# Reading a minibinder's interface with molybdopterin synthase

The starting design is an 86-residue minibinder modelled against the molybdopterin synthase catalytic subunit from Dimargaris. The structures here are computed, so read every effect on binding as a prediction.

Target sequence: MTLSPLPPQSRNDVLLTADTLDFARVINQTRDPAAGAVGSFLGTTRDVFNGQPVEKLEYEAYVPMATKQLHAIIAEARQQWPLHHVSIAHRLGDCPVGEISVVIAVSSAHRQAALHAVEFLIQRLKETVPIWKKEVLGNGTGAWKENLEALAHRHHTPSSC

Starting binder: MKLVFYIEDDGDIPNVLRKMIEPLEKVAEELKDDEEVDLRFKFKNKKGNVKEQFLLSVSKKEIKDYIKFLEELLKRREEEEKKKKQ

The predicted pose of the binder on its target:
Amino acid sequence: MTLSPLPPQSRNDVLLTADTLDFARVINQTRDPAAGAVGSFLGTTRDVFNGQPVEKLEYEAYVPMATKQLHAIIAEARQQWPLHHVSIAHRLGDCPVGEISVVIAVSSAHRQAALHAVEFLIQRLKETVPIWKKEVLGNGTGAWKENLEALAHRHHTPSSC
Amino acid sequence: MKLVFYIEDDGDIPNVLRKMIEPLEKVAEELKDDEEVDLRFKFKNKKGNVKEQFLLSVSKKEIKDYIKFLEELLKRREEEEKKKKQ
Repeated sequence: MTLSPLPPQSRNDVLLTADTLDFARVINQTRDPAAGAVGSFLGTTRDVFNGQPVEKLEYEAYVPMATKQLHAIIAEARQQWPLHHVSIAHRLGDCPVGEISVVIAVSSAHRQAALHAVEFLIQRLKETVPIWKKEVLGNGTGAWKENLEALAHRHHTPSSC
Repeated sequence: MKLVFYIEDDGDIPNVLRKMIEPLEKVAEELKDDEEVDLRFKFKNKKGNVKEQFLLSVSKKEIKDYIKFLEELLKRREEEEKKKKQ
């Protein structure tokens, strides 16, 4: 009989890819017998921006830098909630209307930690991760937008209660 | 060591990129090869909306590599702006 193994280690999985995101794999990677919940978020490309039709989004990142920051926000989440596994995938290059640009999945013993951490992670990703975004409008001109997500008007309420 | 740079985001992405590259070059010149820094960029537009970029525990080499990425992005954005103004 072998000695009991150490407790399963929590895993962090981060992926930046030009390929279509396999959201089922990203989510299923977080499953664990000790986790009773998996929370997830899928970000998709909308068909309109400021009254104009959107054809696609284009994402660019320097992968080593964005990867380092993605791991950092996961560490921030683990300081706030007891989590089992965390998986984040973000698409690079073209992301046409309706396609998935980002998948976040978090497993934990109970649903509140997983769901709170997912909300925190998507917020921190948009606030701090150096991924540059270009919105390409349907008129063919390619509108240049701010390359980072803005967090205006969303963080005035305390998290108490 | 933590450094914070404030950048006005006037909606002209080439100008924003130039304003990022300049301080990164200065940090890379001053940083020793075995040192790392935490850098934060805060971008504020006219409405007061704030975005950030964090570059955590970056070395001189990582900063230089990021500058090259930003310079290539700047070139592409400048070419696209010239075609829009024709």

The binder's third strand makes backbone hydrogen bonds with target E127 and T128. Its second helix lies across target Y62, M65 and W132 and forms salt bridges with E60, K68 and K134, while its first helix also reaches W132. Each candidate mutates the reference, the best binder so far, which is initially this design.

## 1. L17F, D65Q and E80D

Binder L17 rests on target W132, D65 hydrogen-bonds to Y62, and E80 pairs with K134. Predicted affinity after these mutations is essentially unchanged.

All three replacements keep those interactions, which probably explains the tie, although the binder shifts and its R77 loses a salt bridge to target E60.

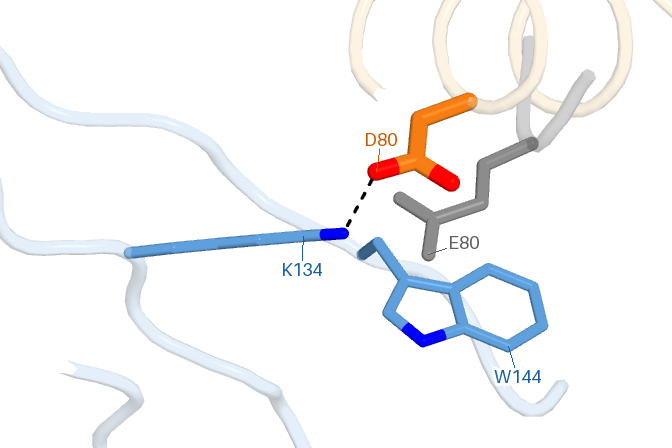
E80D beside target K134 and W144, with the old side chain gray, the new one orange and target residues blue. These views use one predicted model apiece and draw its polar contacts as dashes; the text counts only contacts that most of the models share.

## 2. M20I and Q53M

Binder M20 and Q53 both touch target W132, and Q53 also meets P130. By the model's reckoning, this variant binds about as well as the reference.

I20 still covers W132, while M53 keeps P130 and trades W132 for target L148. One nonpolar contact may simply substitute for another.

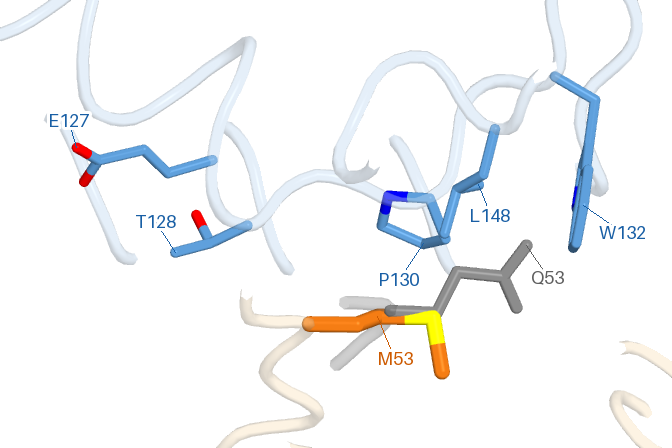
Q53M with target E127, T128, P130, W132 and L148.

## 3. L56S and L70G

Binder L56 lies against target Q69, and L70 against W132. The predicted binding outlook is negative.

S56 hydrogen-bonds to Q69, but G70 has no side chain to offer W132, and the binder shifts. Lost packing and glycine's tendency to loosen helices are plausible causes, though neither mutation is isolated.

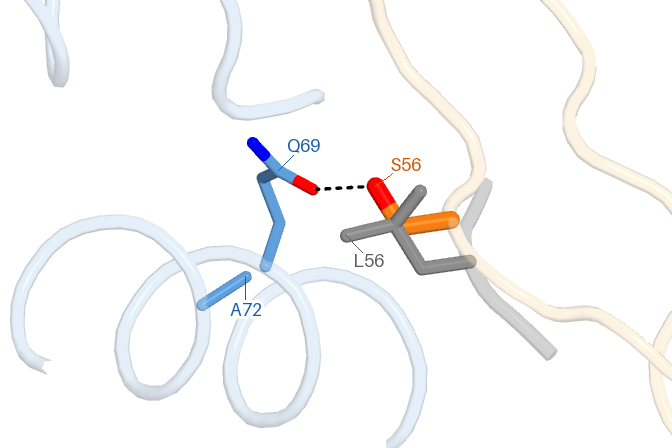
L56S with target Q69 and A72.

## 4. F69K, L70A and K84Q

Binder F69 spans target E60, A61, Y62 and W132; L70 touches W132, and K84 touches W144. Together, the mutations severely compromise predicted affinity.

K69 retains only Y62, while A70 and Q84 make no lasting contact. Binder M20 and Q53 also leave W132, so uncovering that large ring is a likely cost.

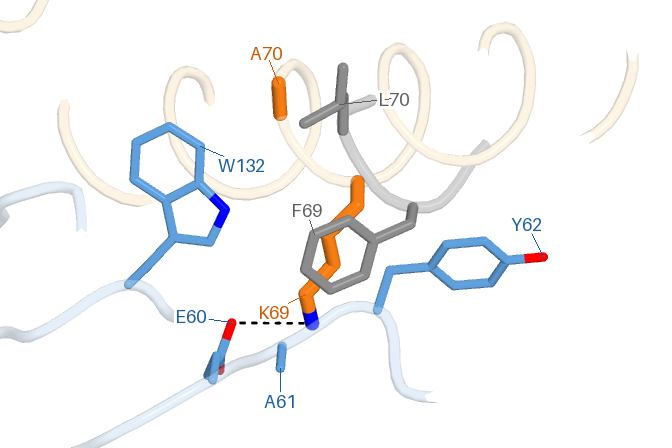
F69K and L70A with target E60, A61, Y62 and W132.

## 5. K51D

Binder K51 lies along target L148, E149 and A150 and hydrogen-bonds to the L148 backbone. Computed against the reference, the outcome is flat for binding.

D51 gives up these contacts and touches target R154 instead. Tolerance of a charge reversal suggests that the lysine's grip on this loop contributes little.

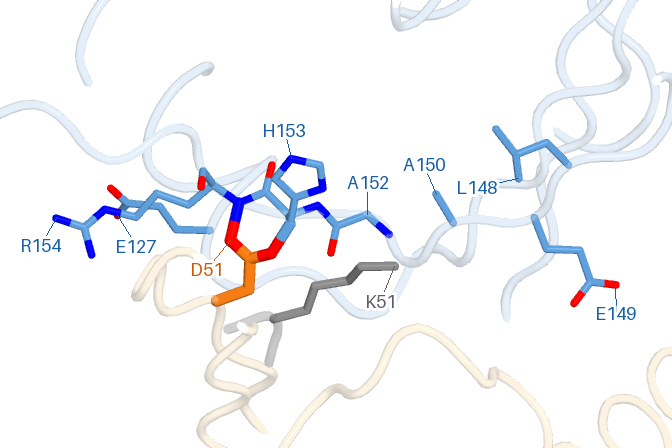
K51D with target L148, E149, A150 and R154.

## 6. Q53M and L70Y

Binder Q53 touches target P130 and W132, and L70 also sits on W132. Mutating both leaves a weaker predicted binder.

M53 keeps only P130, Y70 still meets W132, and binder F54 loses its backbone bond to target T128. Since Q53M is tolerated in candidate 2, the bulky tyrosine may be disturbing the fit, but it is not tested alone.

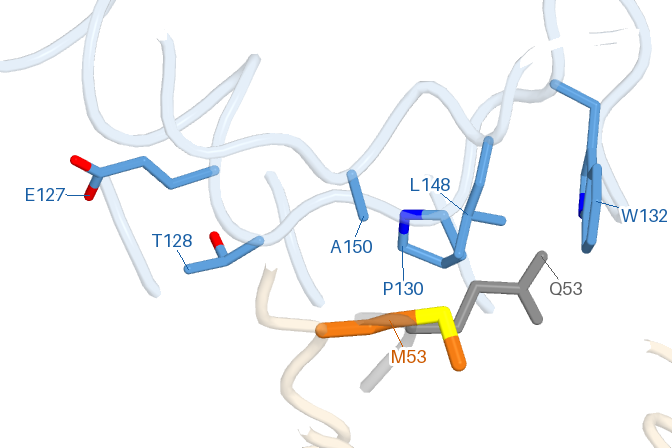
Q53M with target T128, P130, W132 and L148.

## 7. N49Y

Binder N49 touches target A152 and hydrogen-bonds to H153. After the mutation, modelled affinity stays about the same.

Y49 exchanges the hydrogen bond for packing against target L151 and keeps A152. Either the exchange is even or this loop matters little.

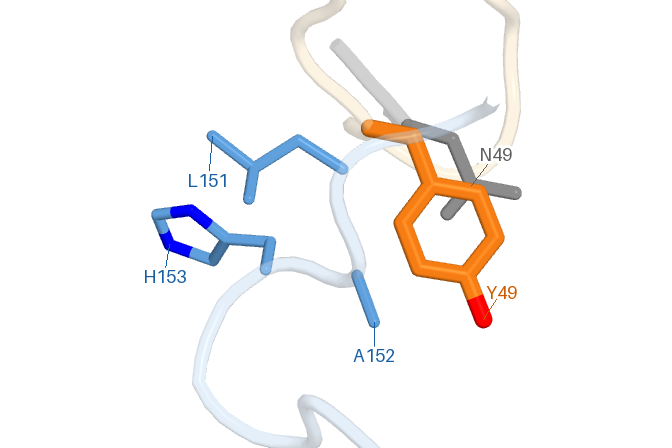
N49Y with target L151, A152 and H153.

## 8. F43Y

Binder F43, on the second strand, leans on target L148. The model rates the F43Y variant a stronger binder, and it becomes the reference.

Y43 itself makes no persistent target contact, so any benefit seems indirect. Binder F54 now bonds backbone to backbone with target E127, and L55 gains Q69 and P130, while Q53 leaves P130 and W132. The third strand may be better seated.

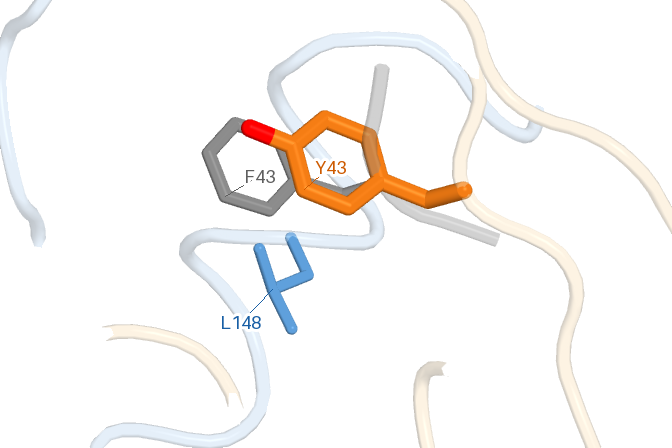
F43Y with target L148.

## 9. D65N

Binder D65 sits against target Y62. The binding outlook for D65N is unfavorable in the model.

N65 keeps that contact, but binder F54 loses its backbone bond to target E127, and binder R77 ends up near the likewise positive target K134. Charge removal alone is a poor explanation, since glutamine is tolerated in candidate 1. The local contacts leave the cause unclear.

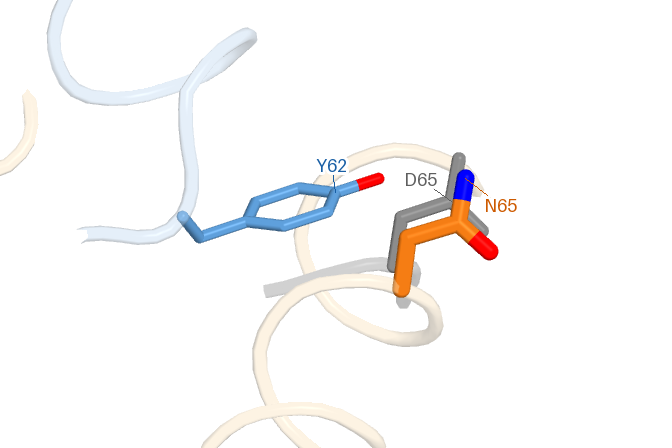
D65N with target Y62.

## 10. F69K

Binder F69 covers target E60, A61, Y62 and W132. On its own, F69K lowers predicted affinity.

K69 forms a salt bridge with E60 and still touches Y62 and W132, but binder L17 and M20 come away from W132. A charge pair apparently cannot replace the broad ring that helps hold this hydrophobic cluster together.

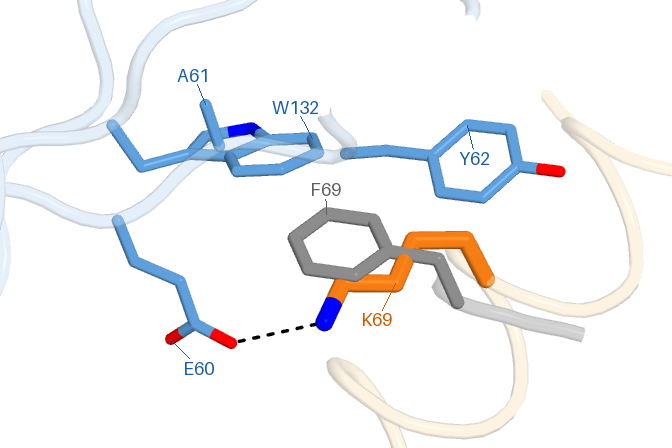
F69K with target E60, A61, Y62 and W132.

## 11. L17I, F54R and E62L

Binder L17 touches target W132, F54 packs and backbone-bonds with E127, and E62 pairs with K68. The computed outcome is positive for binding, and all three mutations enter the reference.

I17 keeps W132. R54 preserves the backbone bond and adds a salt bridge to target E76 and a hydrogen bond to T128, despite the positive R124 nearby. L62 trades its salt bridge for packing on target P64, M65 and K68. Both new sets of contacts could contribute.

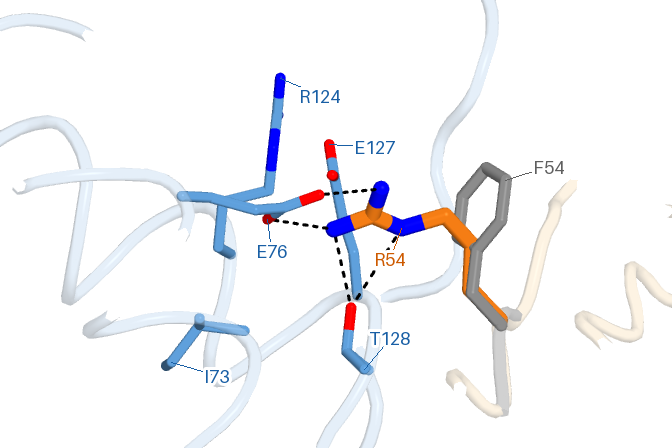
F54R with target I73, E76, R124, E127 and T128.

## 12. L55I and F69L

Binder L55 nestles against target M65, Q69 and P130, while F69 spans E60, A61, Y62 and W132. These mutations leave a much weaker predicted binder.

I55 loses P130, L69 loses E60 and W132, and binder R54 drops its bonds to target E76 and T128. Both replacements are hydrophobic, so shape and reach probably matter, though their effects cannot be separated.

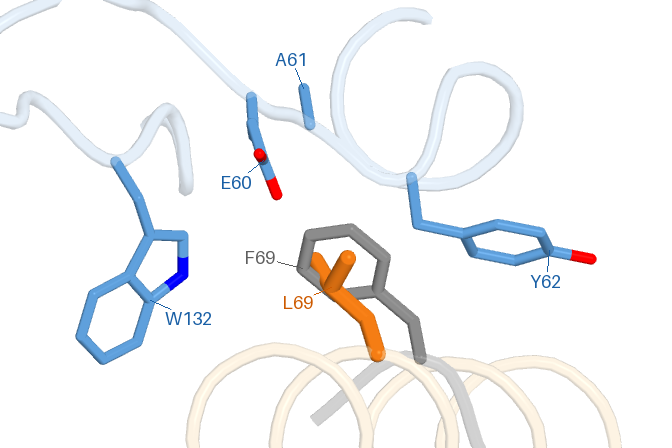
F69L with target E60, A61, Y62 and W132.

## 13. I13M and F69W

Binder I13 only grazes target W144, and F69 occupies the patch between E60, A61, Y62 and W132. Predicted affinity improves, and both mutations join the reference.

M13 reaches target W132 and E146, while W69 keeps all of phenylalanine's partners with a larger ring. Fuller coverage around W132 is a plausible reason, and either mutation could provide it.

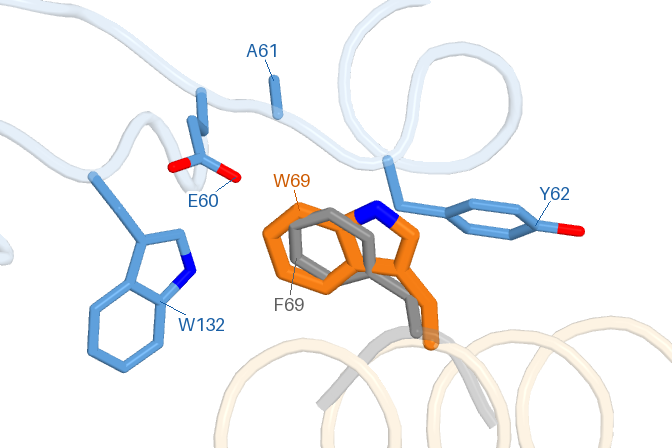
F69W with target E60, A61, Y62 and W132.

## 14. R54F and L62E

Binder R54 bonds to target E76, E127 and T128, and L62 lies on P64, M65 and K68. By the model's estimate, restoring the starting residues weakens binding.

F54 keeps the E127 backbone bond but loses the E76 salt bridge and T128 hydrogen bond. E62 regains its salt bridge with K68 but leaves P64 and M65. With I17 retained, this suggests that position 54, position 62 or both drive the gain in candidate 11.

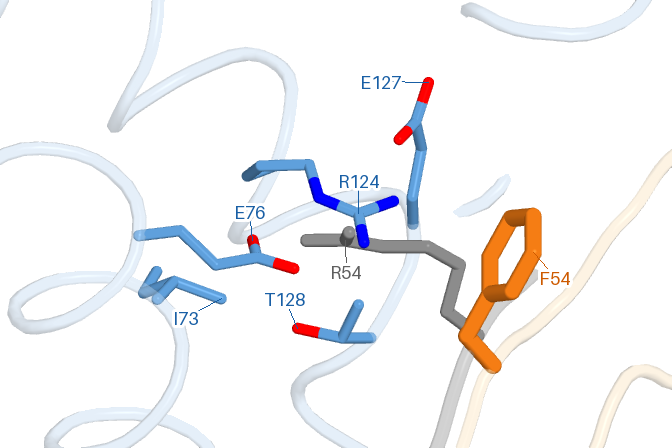
R54F with target I73, E76, R124, E127 and T128.

## 15. N15R and L55Q

Binder N15 has no regular target partner, whereas L55 contacts M65, Q69 and P130. The predicted outlook for binding is strongly negative.

R15 also stays clear of the target, and Q55 merely brushes Q69. The binder shifts, and its R54 loses bonds to target E76 and E127. A polar group in this largely nonpolar site is the likelier cause, although N15R is not tested separately.

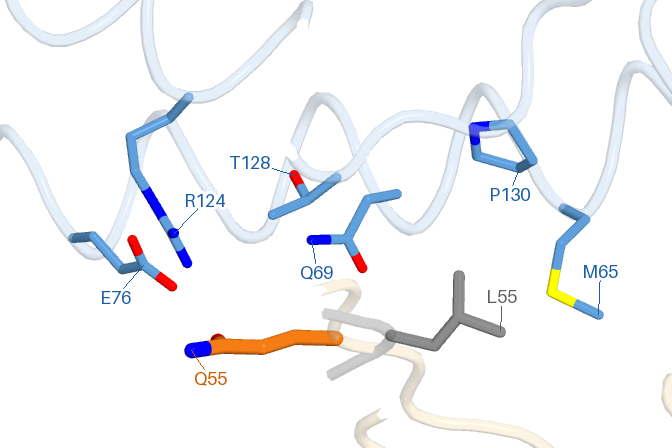
L55Q with target M65, Q69, E76, R124, T128 and P130.

## What this target wants

The best design is candidate 13, which carries I13M, L17I, F43Y, F54R, E62L and F69W and is predicted to bind far better than the start.

Final binder: MKLVFYIEDDGDMPNVIRKMIEPLEKVAEELKDDEEVDLRFKYKNKKGNVKEQRLLSVSKKLIKDYIKWLEELLKRREEEEKKKKQ

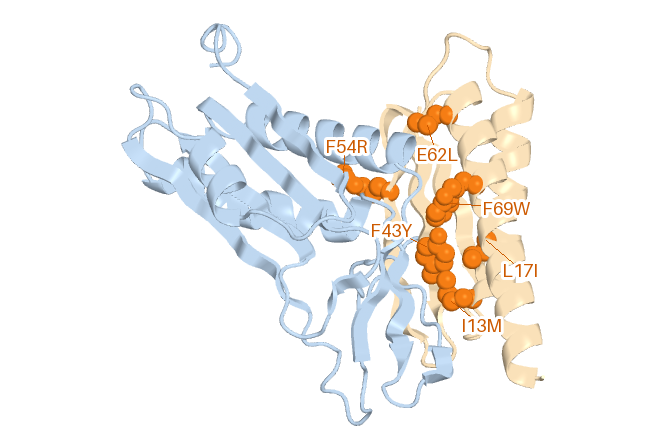
The whole final complex, with the target pale blue, the binder pale orange and side chains that differ from the start as orange spheres.

The predictions favor a hydrophobic cluster around target W132, supplied by binder M13, I17, M20, L70 and L73, with a large aromatic at position 69 that also covers target Y62. Along the third strand, they favor backbone pairing with target E127 and leucine at binder position 55, against target M65, Q69 and P130. Arginine at binder 54, reaching target E76, and leucine at 62, covering target P64 and M65, are favored as a pair. Tyrosine at binder 43 and aspartate at 65 are preferred for less evident reasons, while positions 49 and 51 appear tolerant.

The predictions argue against lysine at binder 69 and asparagine at 65. They also caution against leucine at 69, isoleucine or glutamine at 55, and shrinking or enlarging L70, though that evidence comes only from combined mutations.